# Shaping a nanobody interface against a bacterial acyltransferase

The target, 1-acyl-sn-glycerol-3-phosphate acyltransferase from Acidobacteriota: MVNLLAPPASISSTFARSGLSQAKEYQPVPPAFHQPRGWAWRALGRRYLELAGWRIEGAFPADPKYVLIVAPHTSNWDFVVGVAVAFAVELRASWLGKHSLFRAPFGSFLRWLGGIPVDRSASHGVVGACVHAFESAPALMLALAPEGTRKGASQWKSGFYRIAVAARVPILPVGFDYREHVIRLMPLFHPSGDLDRDLPLIQALYEHVHGLRERPAAS

The starting binder, a nanobody (VHH) of 122 residues: QVQLVESGGGLVQPGGSLRLSCAASGFTISDYWMTWVRQAPGKGPEWIADILGTGIILRDDSTKGRFTISRDNAKNTLYLQMTSLKPEDTALYYCTALYTGGGSGGEPLDYRGPGTQVTVSS

Modelled complex:
């Protein structure tokens, strides 16, 4: 018992072995978005990112409310990587799911992961539900995919922008770069209210971010 | 009693124009996020344009050169001016209103009208 606590080069020394890796892979999240889930889940998230070769660049802003957009969204692996990040840095990020997914027994688990059930009967649909969520909470980081279907990935929908403008919150652009294995947290974008001006500027931030399955330029 | 009533729809030839009205009662539209939406048979709802309480206007690209959203706060009425109408614009057009002024525990006052039919056909 006592001698088992004397550390050979154990898992704990592995986590502390590289200051460069620690300096590059993550930073502390702001208190408003800190959700400790226990040592084991943090270790699991960090182990997944380490083994898969992912690193985090940038920092989560201290701002209490923003839309987080993830692009390019080319695979279901984006959700797995996102969850791994949330565990690794103990992040409370929210995302939307059909309300039927939140029925027992998995409802509590999905809410624990940050899931918010959405009622599609609302007059403004998903967009209106998101704005209401921002108004109802003192802090909210709401993760959205700006792209349509994965087969039409170059066409961005306006929903995330409508949410950001109506809720008066900025947008955190996040890229999952599968070529470099980097999760890029870019600077907050503050909408002007002019979609035609802002959308190309936001899209330009992703010019060099490579999804898991790149769509040919001709299509 | 809160109510949204659309009017101004009808049958129009391709290339024609219509002005849709959405008269609101029981609330002040300038306090609300107002939206025009259309729904063609067999299709899901399609967002056209918003006008927010601040006056900011957001428009869908597909109709922005032909459709113009506006409001008259004195008449408490939202408008959609439609020009250069095409057969694919045939749909039920309705307005929606959402209160965005901070409804913790208050009503998320989310209203929708019954709609007005627009049919574009020769």

The site comprised helical stretches of the target around V127 to E135, S158 to A166 and L195 to D196, with nearby loop residues such as H124 and G193. Numbering runs sequentially along each chain, without an antibody scheme. All structures and effects on binding were computed, and none was tested by experiment.

At the start, the binder's W33, in the CDR1 loop, lay against target V127, V131, R162 and A166. In CDR2, D50 formed a salt bridge with target R162, while L52, I56 and L58 gathered around target V165. CDR3 placed L98 against target H124 and G128. From the framework, W47 met target S158 and R162, and K64 paired with target D196, which also lay near the binder's like-charged D61.

Each candidate added substitutions to the baseline, the best design up to that point, and was compared with it.

## CDR3 and CDR2 along the target helices

Candidate 1 introduced T100I and G102R in CDR3, and predicted affinity rose. T100 had only grazed target V131 and E135, whereas isoleucine settled against V131 and A166. G102 had lacked a steady partner, and arginine reached lightly to target E135 and S136. A nonpolar side chain plausibly suited the valine and alanine, and a positive charge the nearby glutamate, but their contributions were not separated. Both substitutions entered the baseline.

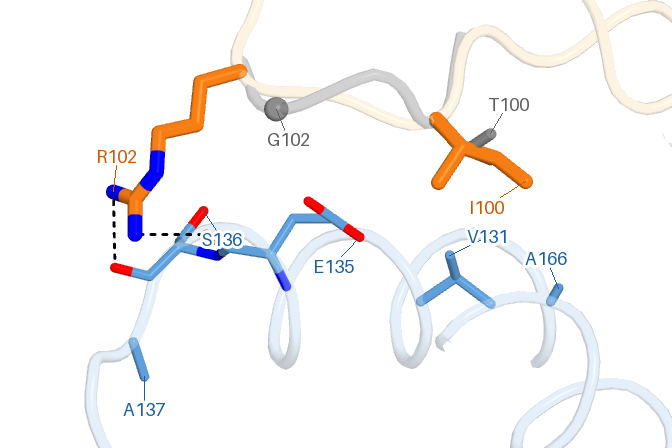
T100I and G102R near target V131, E135, S136 and A166, with old side chains in gray, new ones in orange and target residues in blue. These views use one predicted model apiece and draw its polar contacts as dashes; only those that persist from model to model count as bonds in the text.

Candidate 2 paired T54L in CDR2 with Y99L in CDR3 and gave a large predicted loss. T54 had brushed target R168, and Y99 target H132, but the altered binder could not be placed reliably. Such light contacts did not explain so large an effect, and the baseline stayed.

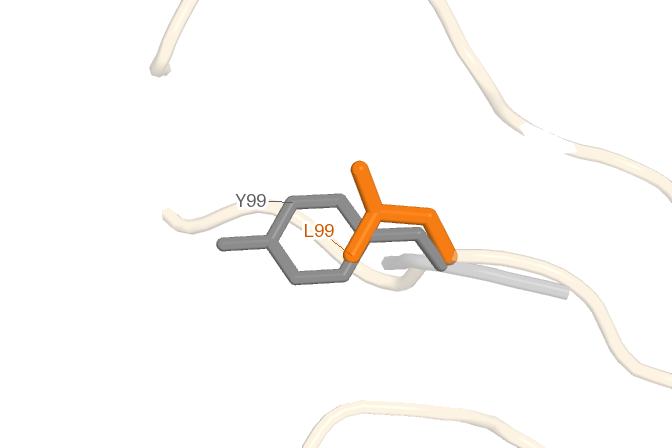
The Y99L substitution, with no target residue close enough to be drawn.

With L52Y and I57N, both in CDR2, candidate 3 saw predicted affinity fall sharply. L52 had rested on target V165 and A166, and I57 had skimmed G193. No dependable arrangement emerged afterward. Either substitution brought a polar group into a largely nonpolar neighborhood, a possible cause, and neither was kept.

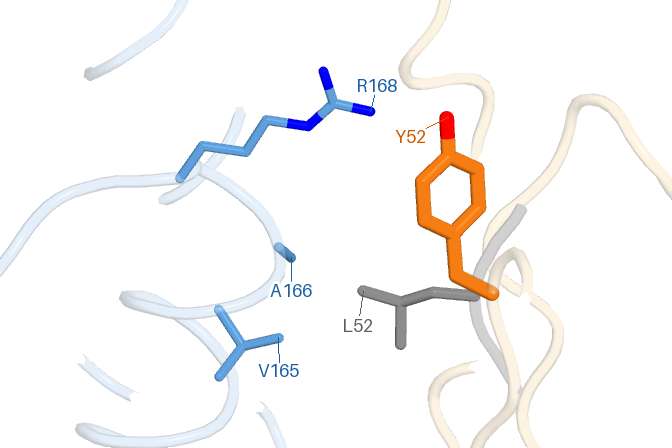
L52Y laid onto the earlier design's pose, beside target V165, A166 and R168.

Candidate 4 carried R102Y and D110I in CDR3, and predicted affinity decreased greatly. R102 had lightly met target E135 and S136, and D110 target H124. The new contacts were unknown because the binder's placement was uncertain. Exchanging two charges for more hydrophobic side chains may have disturbed the loop, and the pair was dropped.

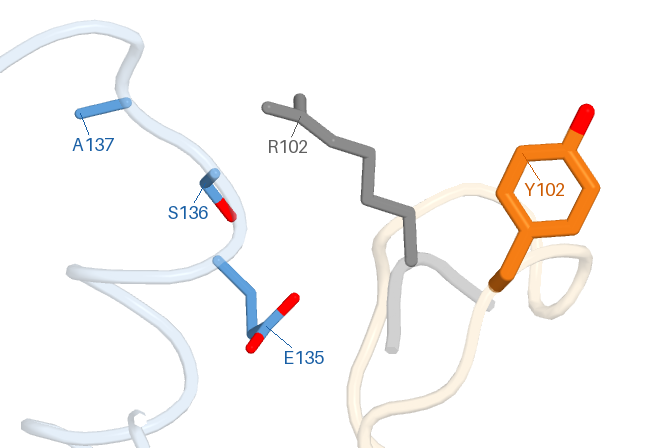
R102Y superimposed on the earlier design's pose, with target E135, S136 and A137.

Y99Q and R102G, the CDR3 substitutions of candidate 5, brought a predicted loss. Position 99 traded a faint contact with target H132 for one with E135. The restored glycine still grazed E135 but no longer S136, and the binder's T96 came away from target H124. This suggested an effect spreading along the loop, so that even peripheral positions could matter. The baseline was unchanged.

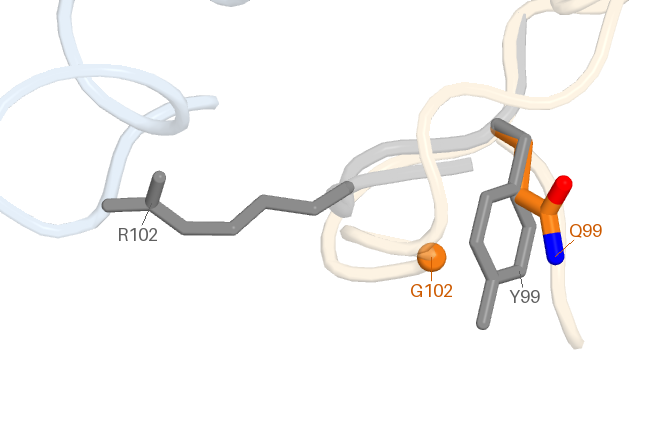
R102G and Y99Q, with the old binder laid onto the new pose and no target residue near enough to draw.

Candidate 6 combined G53P in CDR2 with E107P in CDR3 for a predicted gain. Neither position touched the target steadily before or after, and the binder's I100 even lost its contact with target A166, so the contacts did not explain the result. Proline restricts backbone motion and might have steadied useful loop shapes. Both prolines were carried forward.

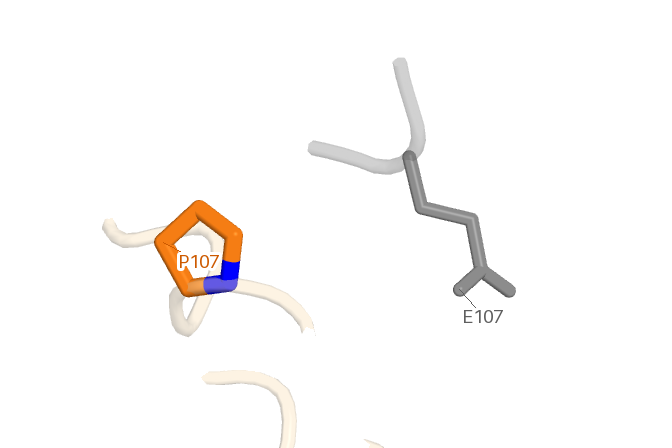
E107P, with the old binder laid onto the new pose and no target residue within drawing range.

## Around target R162 and V131

Candidate 7 made D50R in CDR2 and I100R in CDR3, and predicted affinity fell steeply. In the baseline, D50 paired with target R162 and I100 lay against V131 and E135. The candidate had no trustworthy placement. Arginine at 50 would have faced another positive charge, a likely penalty, although arginine at 100 could also have suited V131 poorly. Neither was retained.

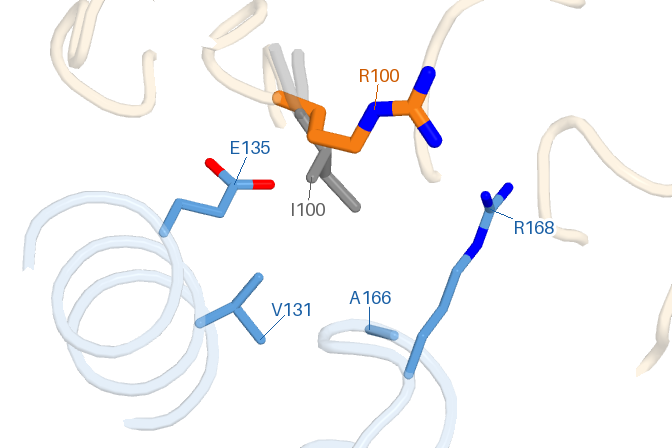
I100R laid onto the earlier design's pose, among target V131, E135, A166 and R168.

For candidate 8, D50E in CDR2 and R102Q in CDR3 produced a large predicted loss. Glutamate preserved the salt bridge to target R162. Glutamine made no steady contact, where R102 had by now sat near the like-charged target R168, and the binder's W33 gained a contact with target G128. These changes looked harmless and did not account for the loss, though glutamate's extra length may have fitted poorly. The baseline stood.

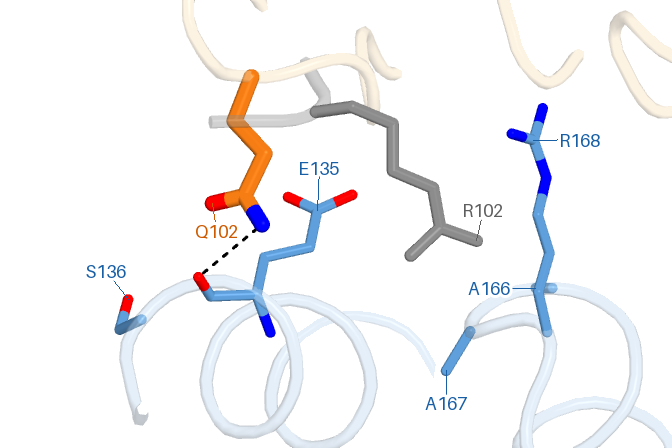
R102Q with target E135, S136, A166 and R168.

Candidate 9 brought W33M in CDR1 together with Y99H in CDR3, and predicted affinity increased. Tryptophan had covered target V127, V131 and A166, while methionine kept only A166. Histidine lightly reached target H132, where tyrosine no longer had a steady partner, and the binder's L52 lost A166. The thinner contacts offered no clear explanation, though a slimmer, flexible side chain at 33 may have been easier to accommodate. This candidate became the baseline.

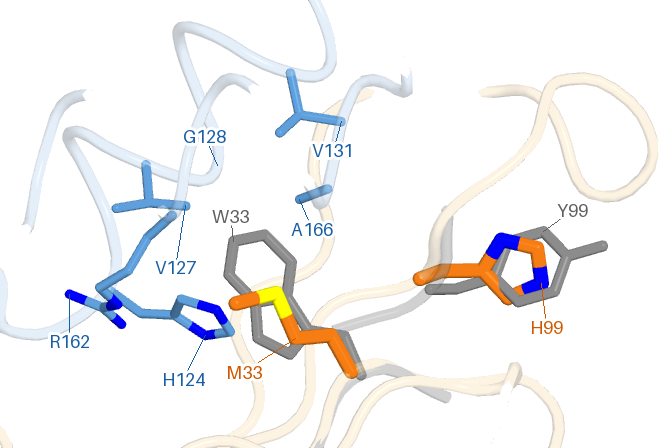
W33M and Y99H, with target residues including V127, V131, R162 and A166.

## The patch around target V165

In candidate 10, L58W in CDR2 and P108Q in CDR3 led to a predicted loss. Tryptophan kept leucine's contacts with target Y161, R162 and V165, added L195 and hydrogen-bonded to the backbone of G193. Position 108 remained without a steady partner. However, the binder shifted, pulling L52 off target V165 and I56 off both V165 and G193. The large ring seemed to cost its neighbors more than it gained, and the pair was discarded.

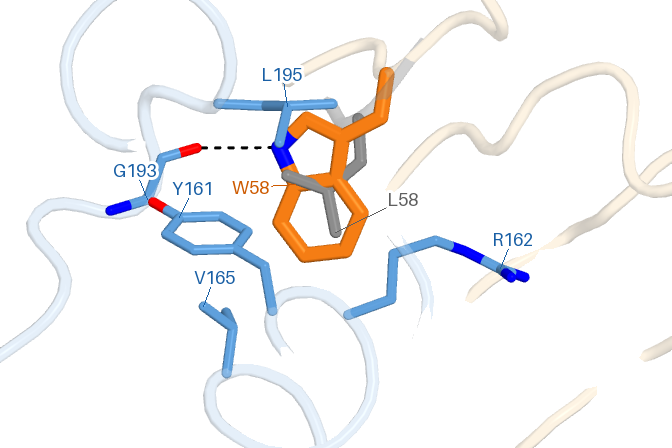
L58W among target Y161, R162, V165, G193 and L195.

Candidate 11, with L52F in CDR2 and P108R in CDR3, left predicted affinity about level. Phenylalanine added target A166 to leucine's contact with V165. Arginine, replacing a proline with no steady contact, lay against target H132 and formed a salt bridge with E135. The cost of desolvating and ordering these side chains may have offset the additions. Although the baseline stayed, an aromatic ring at 52 appeared tolerable here, making size alone a weak explanation for candidate 3.

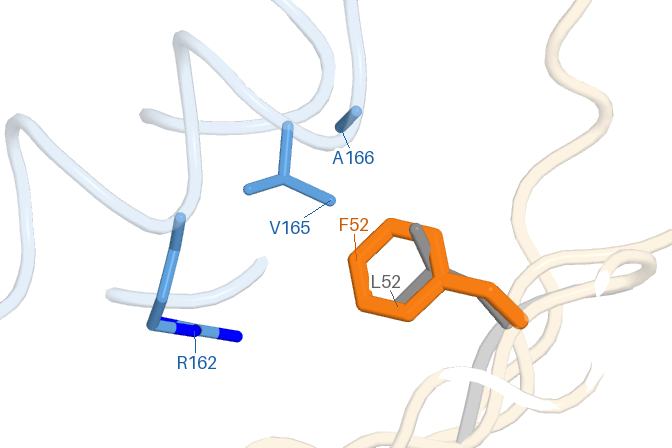
L52F beside target R162, V165 and A166.

Under I57F and L58Y, the CDR2 substitutions of candidate 12, predicted affinity decreased. Position 57 gave up its slight contact with target G193. Tyrosine at 58 kept Y161 and R162, reached L195 and hydrogen-bonded to the G193 backbone, but left V165. Elsewhere, the binder's M33 moved from target A166 to V127, W47 lost S158, and L52 lost V165. As with tryptophan, a ring at 58 may have unsettled the surrounding fit. Neither substitution was kept.

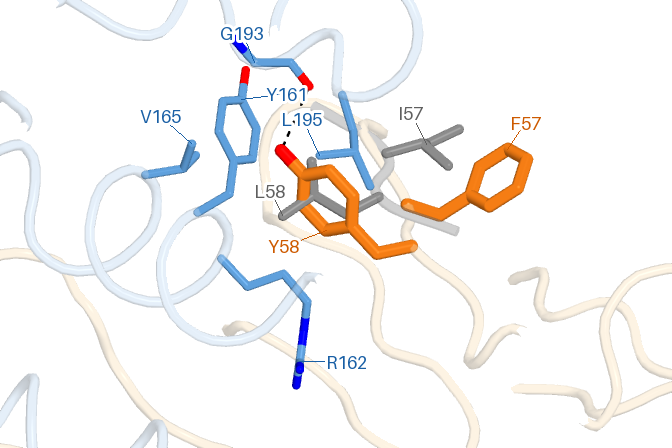
L58Y and I57F with target Y161, R162, V165, G193 and L195.

## Facing target R162 and H124

Candidate 13 joined D50K in CDR2 to D110H in CDR3, and the predicted loss was large. D50 had bridged to target R162, and D110 by this stage rested against target H124. The new complex was too uncertain to read. Lysine reversed the charge facing R162, as arginine had, though the change at 110 could have shared the blame. The baseline remained.

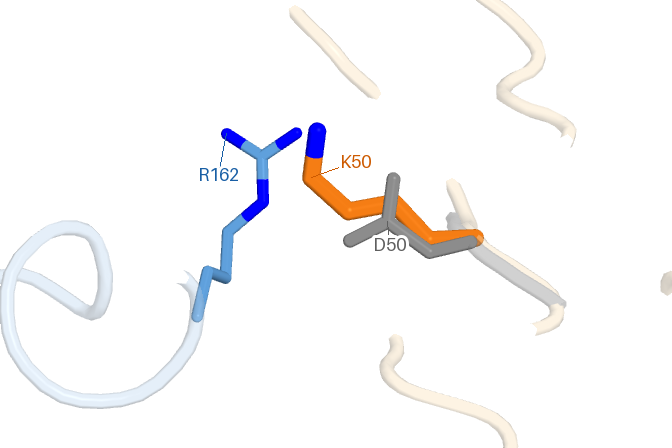
D50K laid onto the earlier design's pose, next to target R162.

With D50N in CDR2 and L98Y in CDR3, predicted affinity fell far below the baseline in candidate 14. No reliable placement was found. Asparagine resembles aspartate in size but cannot form its salt bridge with target R162. L98 had lain against target G128 and H132, and since a glycine lets partners approach the helix backbone closely, tyrosine may have lacked room. Both were set aside.

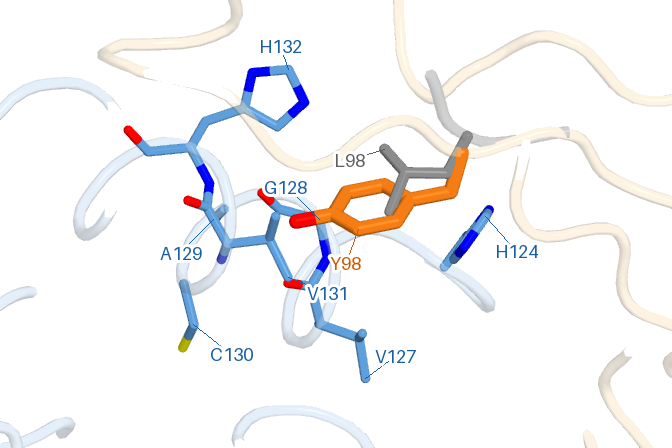
L98Y superimposed on the earlier design's pose, with target residues including H124, G128, V131 and H132.

Candidate 15 tested D50E in CDR2 with A97L in CDR3, and predicted affinity decreased sharply. Unlike D50 with its bridge to target R162, A97 had no steady partner, and the candidate could not be positioned with confidence. It was not kept. Glutamate had now accompanied a large loss in two different pairings, suggesting, without isolating it, that length mattered at 50 as well as charge.

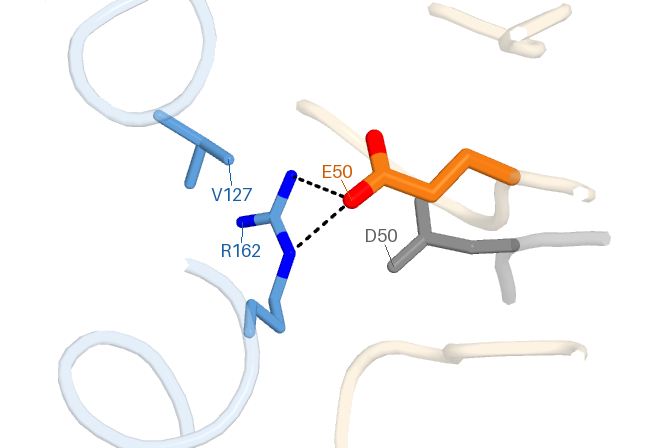
D50E with target V127 and R162.

T35Y in CDR1 and P107Y in CDR3 gave candidate 16 a large predicted loss. Position 35 only grazed target R162 before and after, while Y107 gained a faint contact with target H132. These contacts explained little. Crowding within the binder at 35 or the loss of proline's restraint at 107 were both possible, and the baseline held.

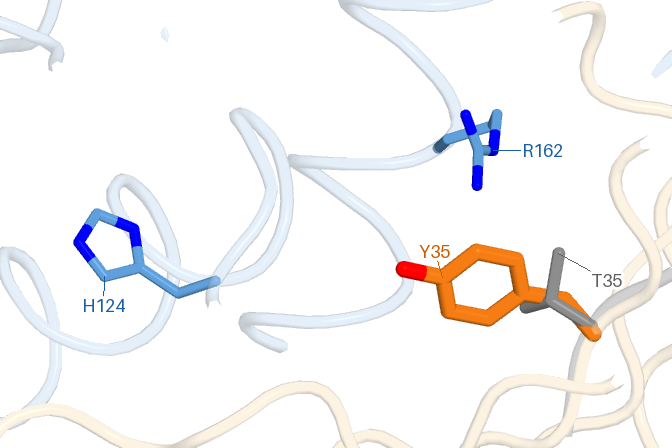
T35Y near target H124 and R162.

## The edge at target G193

Candidate 17 carried I56H in CDR2 and G106L in CDR3, and predicted affinity fell. Isoleucine had spanned target V165 and G193, whereas histidine retained only G193. Position 106 had no steady contact in either form. The more polar ring probably covered the valine less well, although an effect on CDR3 shape was not excluded. The pair was not adopted.

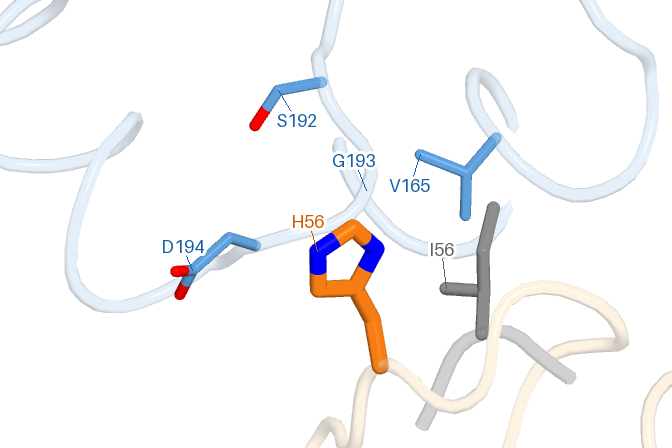
I56H beside target V165, S192, G193 and D194.

## The interface as a whole

The best design was candidate 9, which carried W33M, G53P, Y99H, T100I, G102R and E107P. It showed a large predicted gain over the start, and its interface was modeled with confidence.

Its sequence: QVQLVESGGGLVQPGGSLRLSCAASGFTISDYMMTWVRQAPGKGPEWIADILPTGIILRDDSTKGRFTISRDNAKNTLYLQMTSLKPEDTALYYCTALHIGRGSGGPPLDYRGPGTQVTVSS

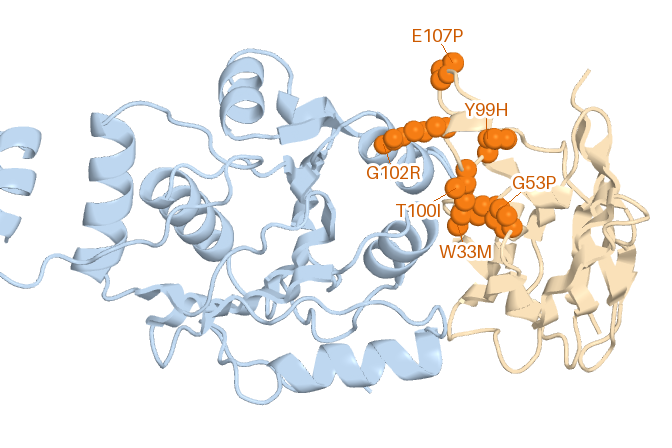
The whole final complex, with the target in pale blue, the binder in pale orange and side chains that differ from the start as orange spheres.

The predictions favored a short, acidic side chain at binder position 50, facing target R162. Every candidate that lengthened, neutralized or reversed that charge-bearing residue suffered a large predicted loss. They also favored aliphatic side chains at 52, 56 and 58 around target V165, with phenylalanine tolerated at 52 in one pairing. The framework supported this center, with P45 against target S123, W47 against S158 and R162, and K64 paired with D196, though none of these was varied.

In CDR3, the favored design set T96 and D110 against target H124, placed L98 against G128 and H132, and hydrogen-bonded the G101 backbone to E135. The predicted gains came from isoleucine at 100 with arginine at 102, prolines at 53 and 107, and methionine at 33 with histidine at 99. Because substitutions always came in pairs, no single one earned the credit or blame.

On that evidence, the predictions argued against replacing D50, putting large aromatic rings at 58, or trading the nonpolar cover of target V165 for polar groups. They favored preserving the fit of neighboring side chains over adding a hydrogen bond or salt bridge for its own sake.